The starting design is a 69-residue minibinder with three helices, set against large ribosomal subunit protein uL30 from the TACK group.

Target sequence: MTSYVVVRLRGPIDTRKDIDYTMRLLHLRRKFNATIIPDDAVSLGMLQKAKDYIAWGPAKPNLVRELLLKRGRLVGGRSVTEDYLAQKTHLESEEEVFNSIASGELRLKDLEGLKPVFRLHPPRGGFKKSTKKSVSMGGETGFREDISSIVLKMI

Starting binder: DEEELSDEALRQLFERAVEILELGFDEGEEMDENDQILQRFINQLRANPDDEELKEEFRRFLREVLGIQ

Here is the predicted structure of the unmutated complex.
């Protein structure tokens, strides 16, 4: 069992409405929105539907840490803090939180008050490859084992 | 399978829809027509959780907006 980090690479202009709404249900309403989702069949099906507009890959604890502490937002607009994580998870350390989210044992929605979306920047240095082609075709979209390398540039 | 919305898939999509409507909007973002329809289904299904006709209507709506054939 694992979680996936997902990031939207292409905006809604000229996007089929069903694909765009699929991304909205993934909390990916805008370009460069990101989230962490479980590996259940419904979620994976939605990723495949939207595959030409997103990049995704297995979550690693360090990436989860960076997303939460640098881009995490609570309802009301406050940033995620170490105290919030300790209070809301009852885990012994924040590293256990990051490990549990990466493994899929803890979901973003299990953290009371956390917005399930991370607003990211365009990647530092820009995209090296086309956002209109999949990774397998020499582009940026679709599944990749190392999602951290691109998303860390967008935090 | 991509053809059917099982009861479990429907439950998961309902839960996700609730997340979107409660947590998925920034300040200044507006609900479009489909978001408003989704909100009405959530309100109705919370009030009548065992209504099978209502569940089937929700299934049809989801198939339409998500392009599931």
């Amino acid at each position: 069992m694992t979680s996936y980090v997902v990031v939207r690479l292409r905006g809604p202009i000229d996007t089929r409405k069903d694909i765009d709404y699929t991304m909205r249900l993934l909390h990916l309403r805008r370009k460069f929105n990101a989230t962490i989702i479980p590996d259940d069949a419904v979620s994976l099906g939605m990723l495949q539907k939207a595959k030409d507009y997103i990049a995704w890959g297995p979550a690693k604890p360090n990436l989860v840490r960076e997303l939460l502490l640098k881009r995490g937002r609570l309802v009301g607009g406050r940033s995620v803090t170490e105290d919030y994580l300790a209070q809301k998870t009852h885990l012994e350390s924040e590293e256990e939180v990051f490990n549990s989210i990466a493994s899929g044992e803890l979901r973003l929605k299990d953290l009371e008050g956390l917005k399930p979306v991370f607003r990211l920047h365009p990647p530092r240095g820009g995209f090296k490859k086309s956002t209109k082609k999949s990774v397998s075709m020499g582009g940026e979209t679709g599944f990749r084992e190392d999602i951290s390398s691109i998303v860390l540039k967008m935090i | 399978d991509e053809e059917e919305l099982s009861d479990e898939a429907l439950r998961q999509l309902f839960e996700r829809a609730v997340e979107i409507l409660e947590l998925g909007f920034d300040e200044g973002e507006e609900m479009d027509e489909n978001d408003q329809i989704l909100q009405r289904f959530i309100n109705q299904l919370r009030a009548n959780p065992d209504d099978e006709e209502l569940k089937e209507e929700f299934r049809r709506f989801l198939r339409e907006v998500l392009g599931i054939q």

Binder helix 1 runs past target Val42, Leu25, His27 and Pro116. An acidic loop meets target Arg24, Arg29 and Arg30, while helices 2 and 3 both rest on target Tyr21. All structures and binding outcomes here are computed, not measured. Each mutant carries substitutions in the binder and is compared with the baseline, the best design so far; only substitutions that improve on it are kept.

Binder Arg16 lies against target Leu25 and Met46, hydrogen-bonding to Ser43 and the Leu25 backbone. What does Arg16Met do?

Prediction: The calculation favors it, and it becomes the baseline. Met16 keeps only the contact with target Met46. This partly hydrophobic patch may suit a flexible, uncharged side chain better than arginine.

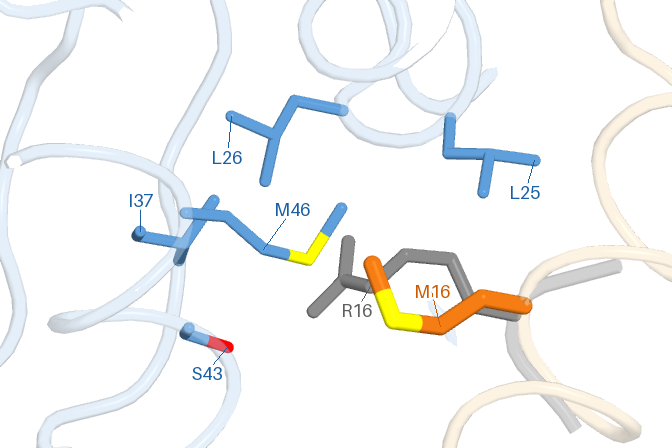
Arg16Met near target Leu25, Ser43 and Met46, with the old side chain gray, the new one orange and target residues blue. Dashes in these pictures mark polar contacts in a single prediction; the description keeps to bonds found in a majority of the models.

Binder Leu38 only grazes target Tyr21 and Leu25. How does Leu38Ile fare?

Prediction: By the model, it is less likely to bind. Ile38 settles against target Tyr21, and binder Asp35 gains a salt bridge to target Arg24. These contacts do not explain the loss.

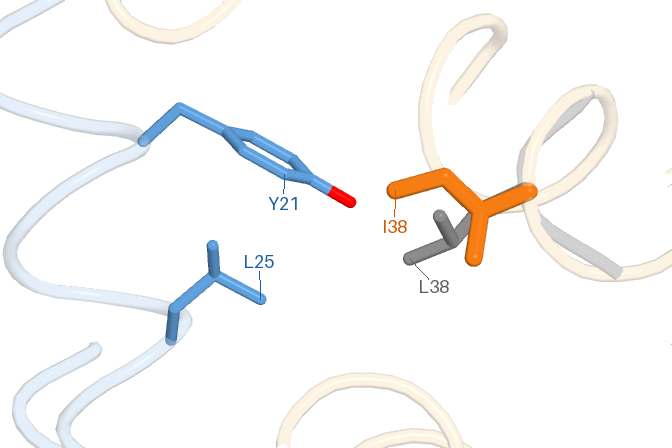
Leu38Ile beside target Tyr21 and Leu25.

Binder Leu13 touches target Val42, and binder Glu15 pairs with target Lys109. What follows from Leu13Ile/Glu15Met?

Prediction: The calculation finds little difference. Ile13 reaches target Val42 and Met46, while Met15 has no lasting partner. The substitutions could each be neutral or could offset one another.

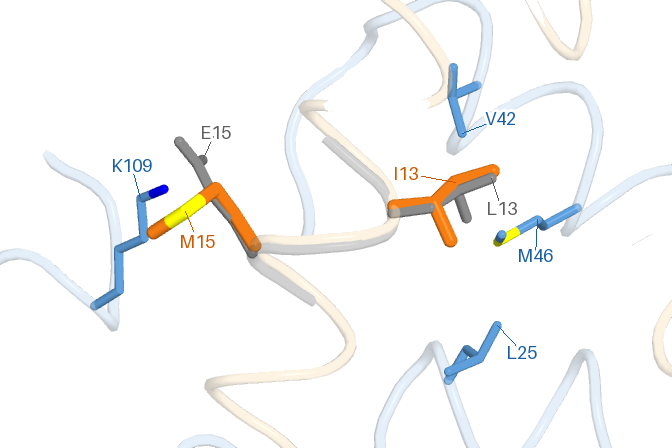
Leu13Ile/Glu15Met with target Val42, Met46 and Lys109.

Binder Glu19 sits against target His27 and Pro116, hydrogen-bonding to the histidine. What about Glu19Tyr?

Prediction: It is strongly disfavored by the calculation. Tyr19 touches target His27, Lys109 and Pro116 and bonds to the Leu114 backbone. Losing the His27 hydrogen bond and the negative charge probably outweighs these additions.

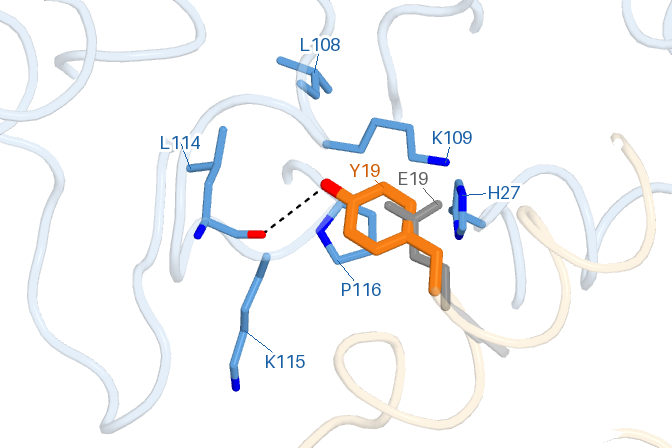
Glu19Tyr among target His27, Lys109, Leu114 and Pro116.

Leu13Glu puts an acid where leucine meets target Val42. What is the effect?

Prediction: The model makes binding far less likely. It cannot place the binder reliably, plausibly because a charge is costly to bury against this nonpolar patch.

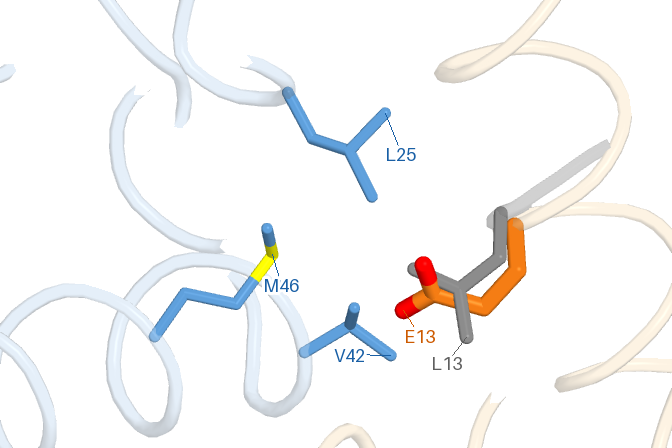
Leu13Glu, overlaid on the earlier design's pose, near target Val42 and Met46.

The backbone of binder Gly67, just beyond helix 3, hydrogen-bonds to target Lys49. How does Gly67Thr compare?

Prediction: The calculation disfavors it. Thr67 instead touches and hydrogen-bonds to target Asp18. Glycine's flexibility may be what lets the backbone reach the lysine.

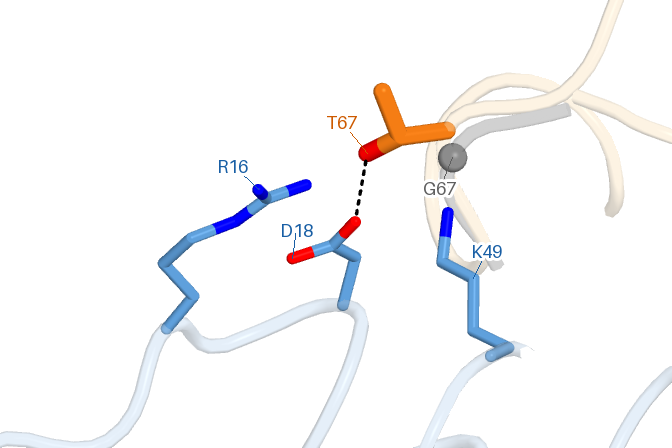
Gly67Thr with target Asp18 and Lys49.

Binder Leu66 nestles against target Tyr21, Thr22 and Leu25, its backbone bonded to Lys49. What happens with Leu66Glu?

Prediction: This mutant is far less likely to bind, by the model. No dependable arrangement emerges, suggesting that a carboxylate cannot replace this hydrophobic anchor.

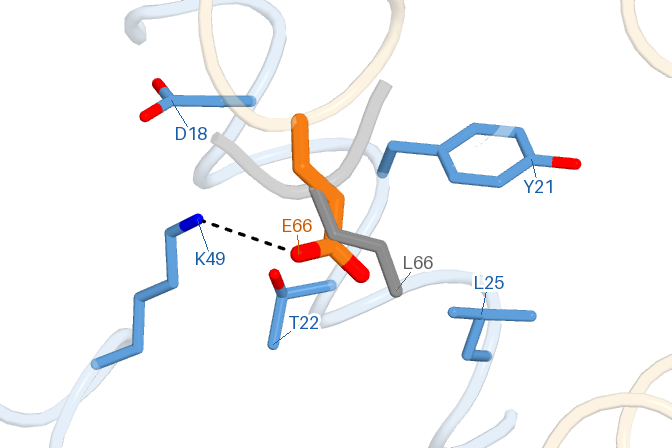
Leu66Glu near target Tyr21, Thr22, Leu25 and Lys49.

Binder Gln12 rests on target Val42. What does Gln12Trp bring?

Prediction: It is disfavored by the calculation. Trp12 covers target Pro38, Asp40 and Val42 and hydrogen-bonds to Asp40 and Ser43, while binder Ile20 loses target Arg24. The ring may shift helix 1, though the contacts give no clear cause.

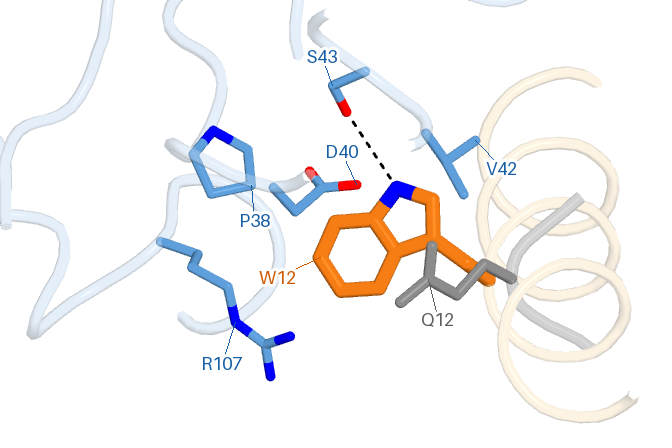
Gln12Trp with target Pro38, Asp40, Val42 and Ser43.

Glu19Thr shortens the side chain that bonds to target His27 and touches Pro116. Which way does it go?

Prediction: Binding becomes less likely in the model. Thr19 still touches both residues but makes no hydrogen bond. Tyrosine also lost that bond, so the glutamate's carboxylate appears to matter.

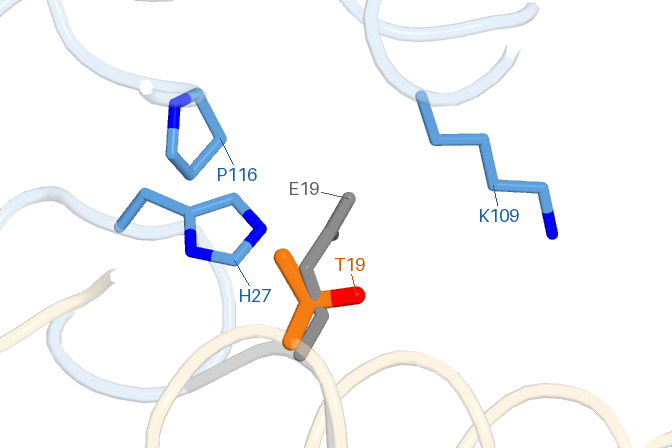
Glu19Thr beside target His27 and Pro116.

Binder Val65 and Leu66 share target Tyr21, with Leu66 also meeting target Thr22, Leu25 and Lys49. How does Val65Thr/Leu66Phe fare?

Prediction: The calculation disfavors it heavily. Both residues still touch target Tyr21, and Phe66 keeps target Leu25, but its backbone bond moves from Lys49 to Thr22. Binder Asp35 loses its hydrogen bond to target Tyr21 as binder Asn34 gains one. Added bulk or added polarity could be responsible.

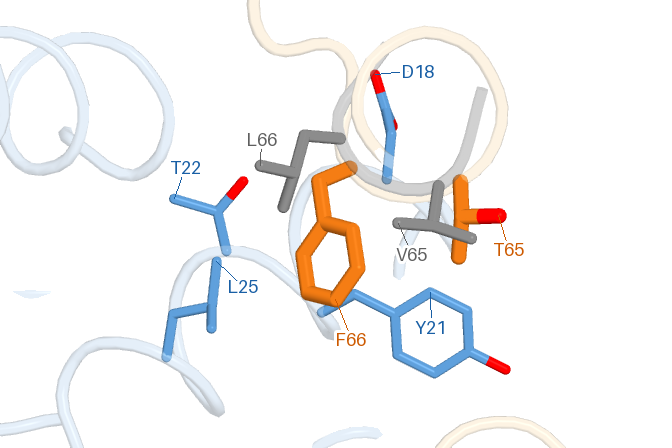
Val65Thr/Leu66Phe with target Tyr21, Thr22 and Leu25.

Binder Leu23 leans on target Pro116. What comes of Leu23Tyr?

Prediction: By the model, binding is about as likely as before. Tyr23 adds target Val75, while binder Glu29 loses its salt bridge to target Arg29. There seems to be room for a ring, without net benefit.

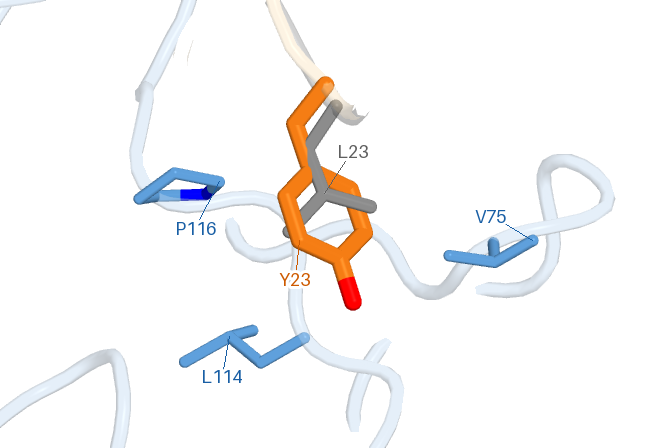
Leu23Tyr near target Val75 and Pro116.

Binder Leu13 contacts target Val42, and binder Ile20 lies against target Arg24, Leu25 and His27. What does Leu13Tyr/Ile20Glu do?

Prediction: The pair is favored by the calculation and joins the baseline. Tyr13 spans target Val42 and Met46. Glu20 still touches target Arg24, hydrogen-bonds to His27 and forms a salt bridge with Arg29. Binder Leu23 now meets target Lys115 and Val117. Broader packing and charge matching may both help, but neither substitution is tested alone.

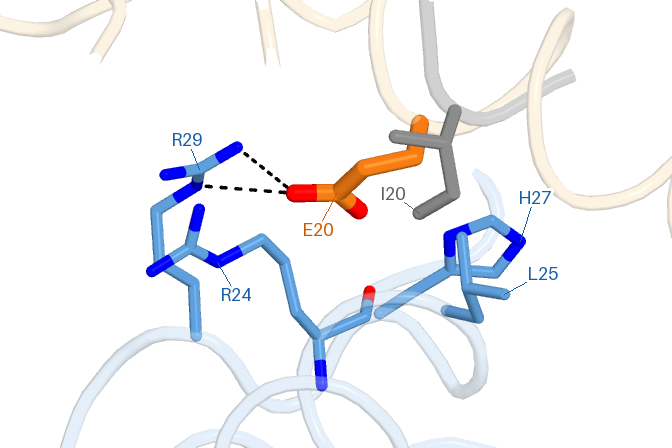
Ile20Glu among target Arg24, Leu25, His27 and Arg29.

Binder Tyr13 covers target Val42 and Met46, while binder Asp35 bonds to target Tyr21 and pairs with Arg24 and Arg29. What about Tyr13Val/Asp35Trp?

Prediction: The model rates it less likely to bind. Val13 reaches only target Val42, and Trp35 exchanges the polar bonds for packing against target Tyr21, Arg24 and Leu25. Either loss could account for the result.

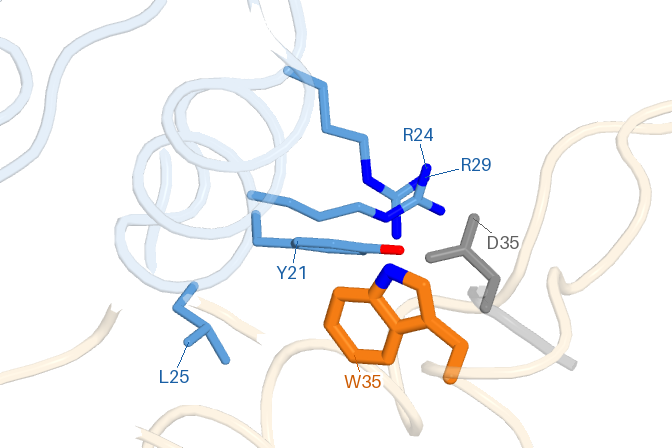
Asp35Trp with target Tyr21, Arg24, Leu25 and Arg29.

Binder Asn34 touches target Tyr21 and hydrogen-bonds to it through its own backbone. How does Asn34Asp compare?

Prediction: The calculation has no real preference. Asp34 keeps the contact without the bond, which therefore seems dispensable.

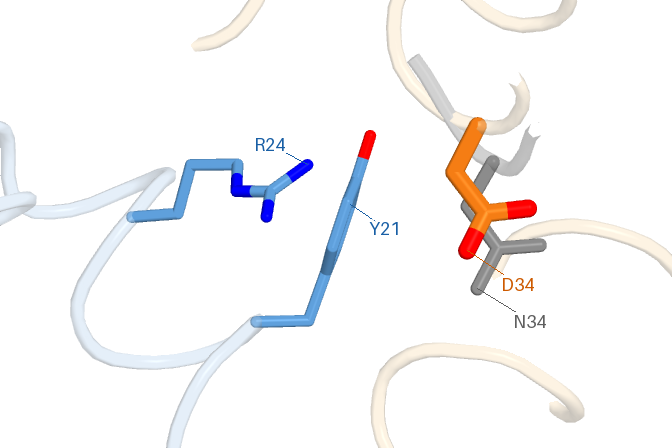
Asn34Asp beside target Tyr21 and Arg24.

Binder Gly24, in helix 1, has no consistent target partner. What is the effect of Gly24Leu?

Prediction: Favored by the calculation, this mutant becomes the baseline. Leu24 lies against target Arg29. Binder Asp26 leaves target Arg30 and Arg119 for Val75, the Gly76 backbone and a salt bridge with Lys115. Leucine may steady the helix while covering the nonpolar stem of target Arg29.

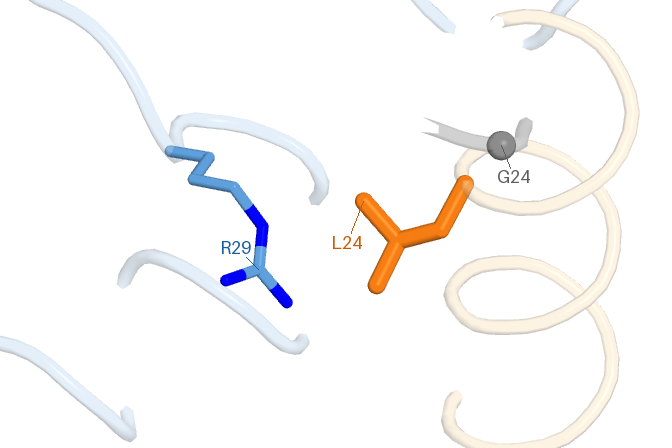
Gly24Leu next to target Arg29.

Binder Leu23 now rests against target Lys115 and Val117. What follows from Leu23Glu?

Prediction: It is less likely to bind, by the model. Glu23 only brushes target Pro116 and Val117, and binder Glu20 loses its hold on target His27. Since tyrosine was tolerated, this position probably needs nonpolar surface.

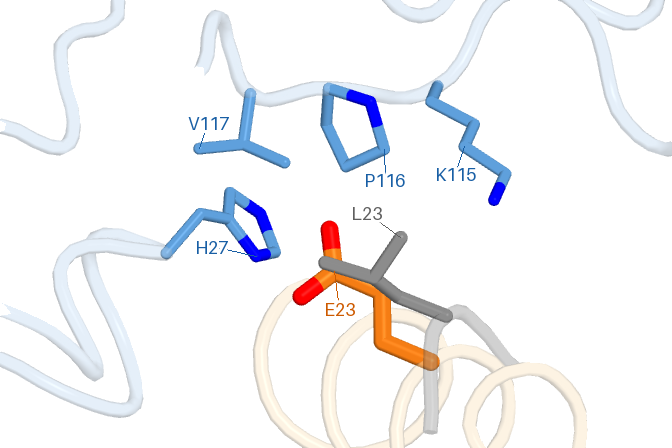
Leu23Glu near target His27, Lys115, Pro116 and Val117.

Binder Glu29 forms salt bridges from the loop to target Arg30 and Arg119. What happens with Glu29Gln?

Prediction: The computed outcome is essentially unchanged. Gln29 loses both bridges and only skims target Arg29 and Arg119. Such loop pairings may be worth little in competition with water.

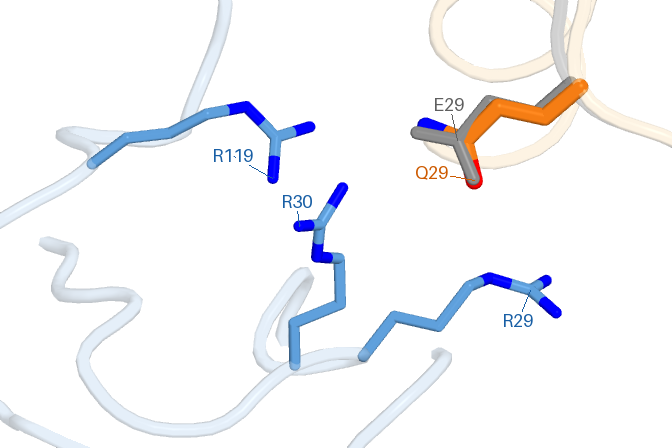
Glu29Gln with target Arg29, Arg30 and Arg119.

Binder Met16 contacts target Met46. How does Met16Phe fare?

Prediction: The calculation strongly disfavors it. The binder's placement becomes uncertain, perhaps because a rigid ring cannot fit where methionine and arginine can bend.

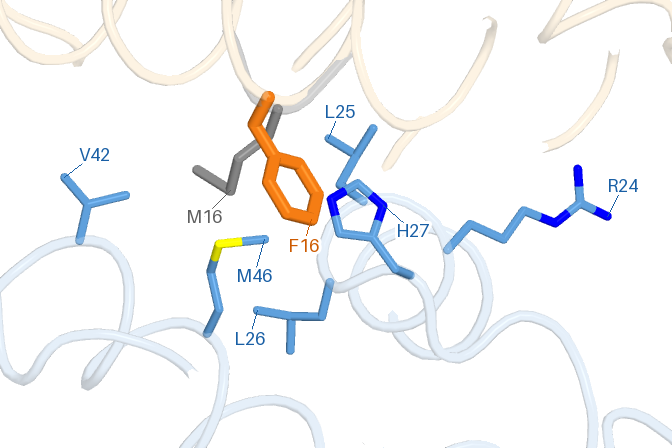
Met16Phe, overlaid on the earlier design's pose, near target Leu25, Val42 and Met46.

The best design overall is Leu13Tyr/Arg16Met/Ile20Glu/Gly24Leu, which has a confidently modelled interface and is predicted to be far more likely to bind than the start.

Final binder: DEEELSDEALRQYFEMAVEELELLFDEGEEMDENDQILQRFINQLRANPDDEELKEEFRRFLREVLGIQ

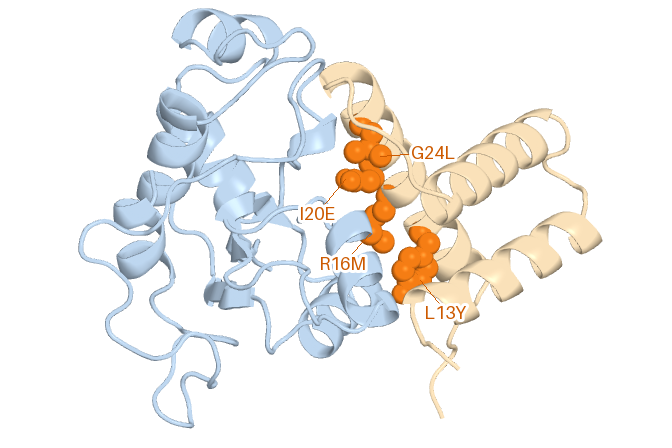
The final complex, with the target pale blue, the binder pale orange and side chains that differ from the start as orange spheres.

Against this target, the predictions favor hydrophobic contacts combined with well-placed acids. Target Val42 and Met46 suit a sizeable uncharged residue at binder position 13 and a flexible methionine at 16. Target Tyr21, Thr22 and Leu25 suit the binder's Val65 and Leu66, followed by Gly67. The basic stretch of target Arg24, His27 and Arg29 suits acids at binder positions 19, 20 and 35, though the evidence for the last two comes from double mutants. Leucine is favored over glycine at binder position 24, and leucine or tyrosine serves at 23, while 29 and 34 tolerate conservative changes.

The predictions disfavor acids at binder positions 13, 23 and 66, despite the target's many positive charges. They also argue against tryptophan at 12, phenylalanine at 16, isoleucine at 38 and giving up Glu19, even where a replacement touches more of the target.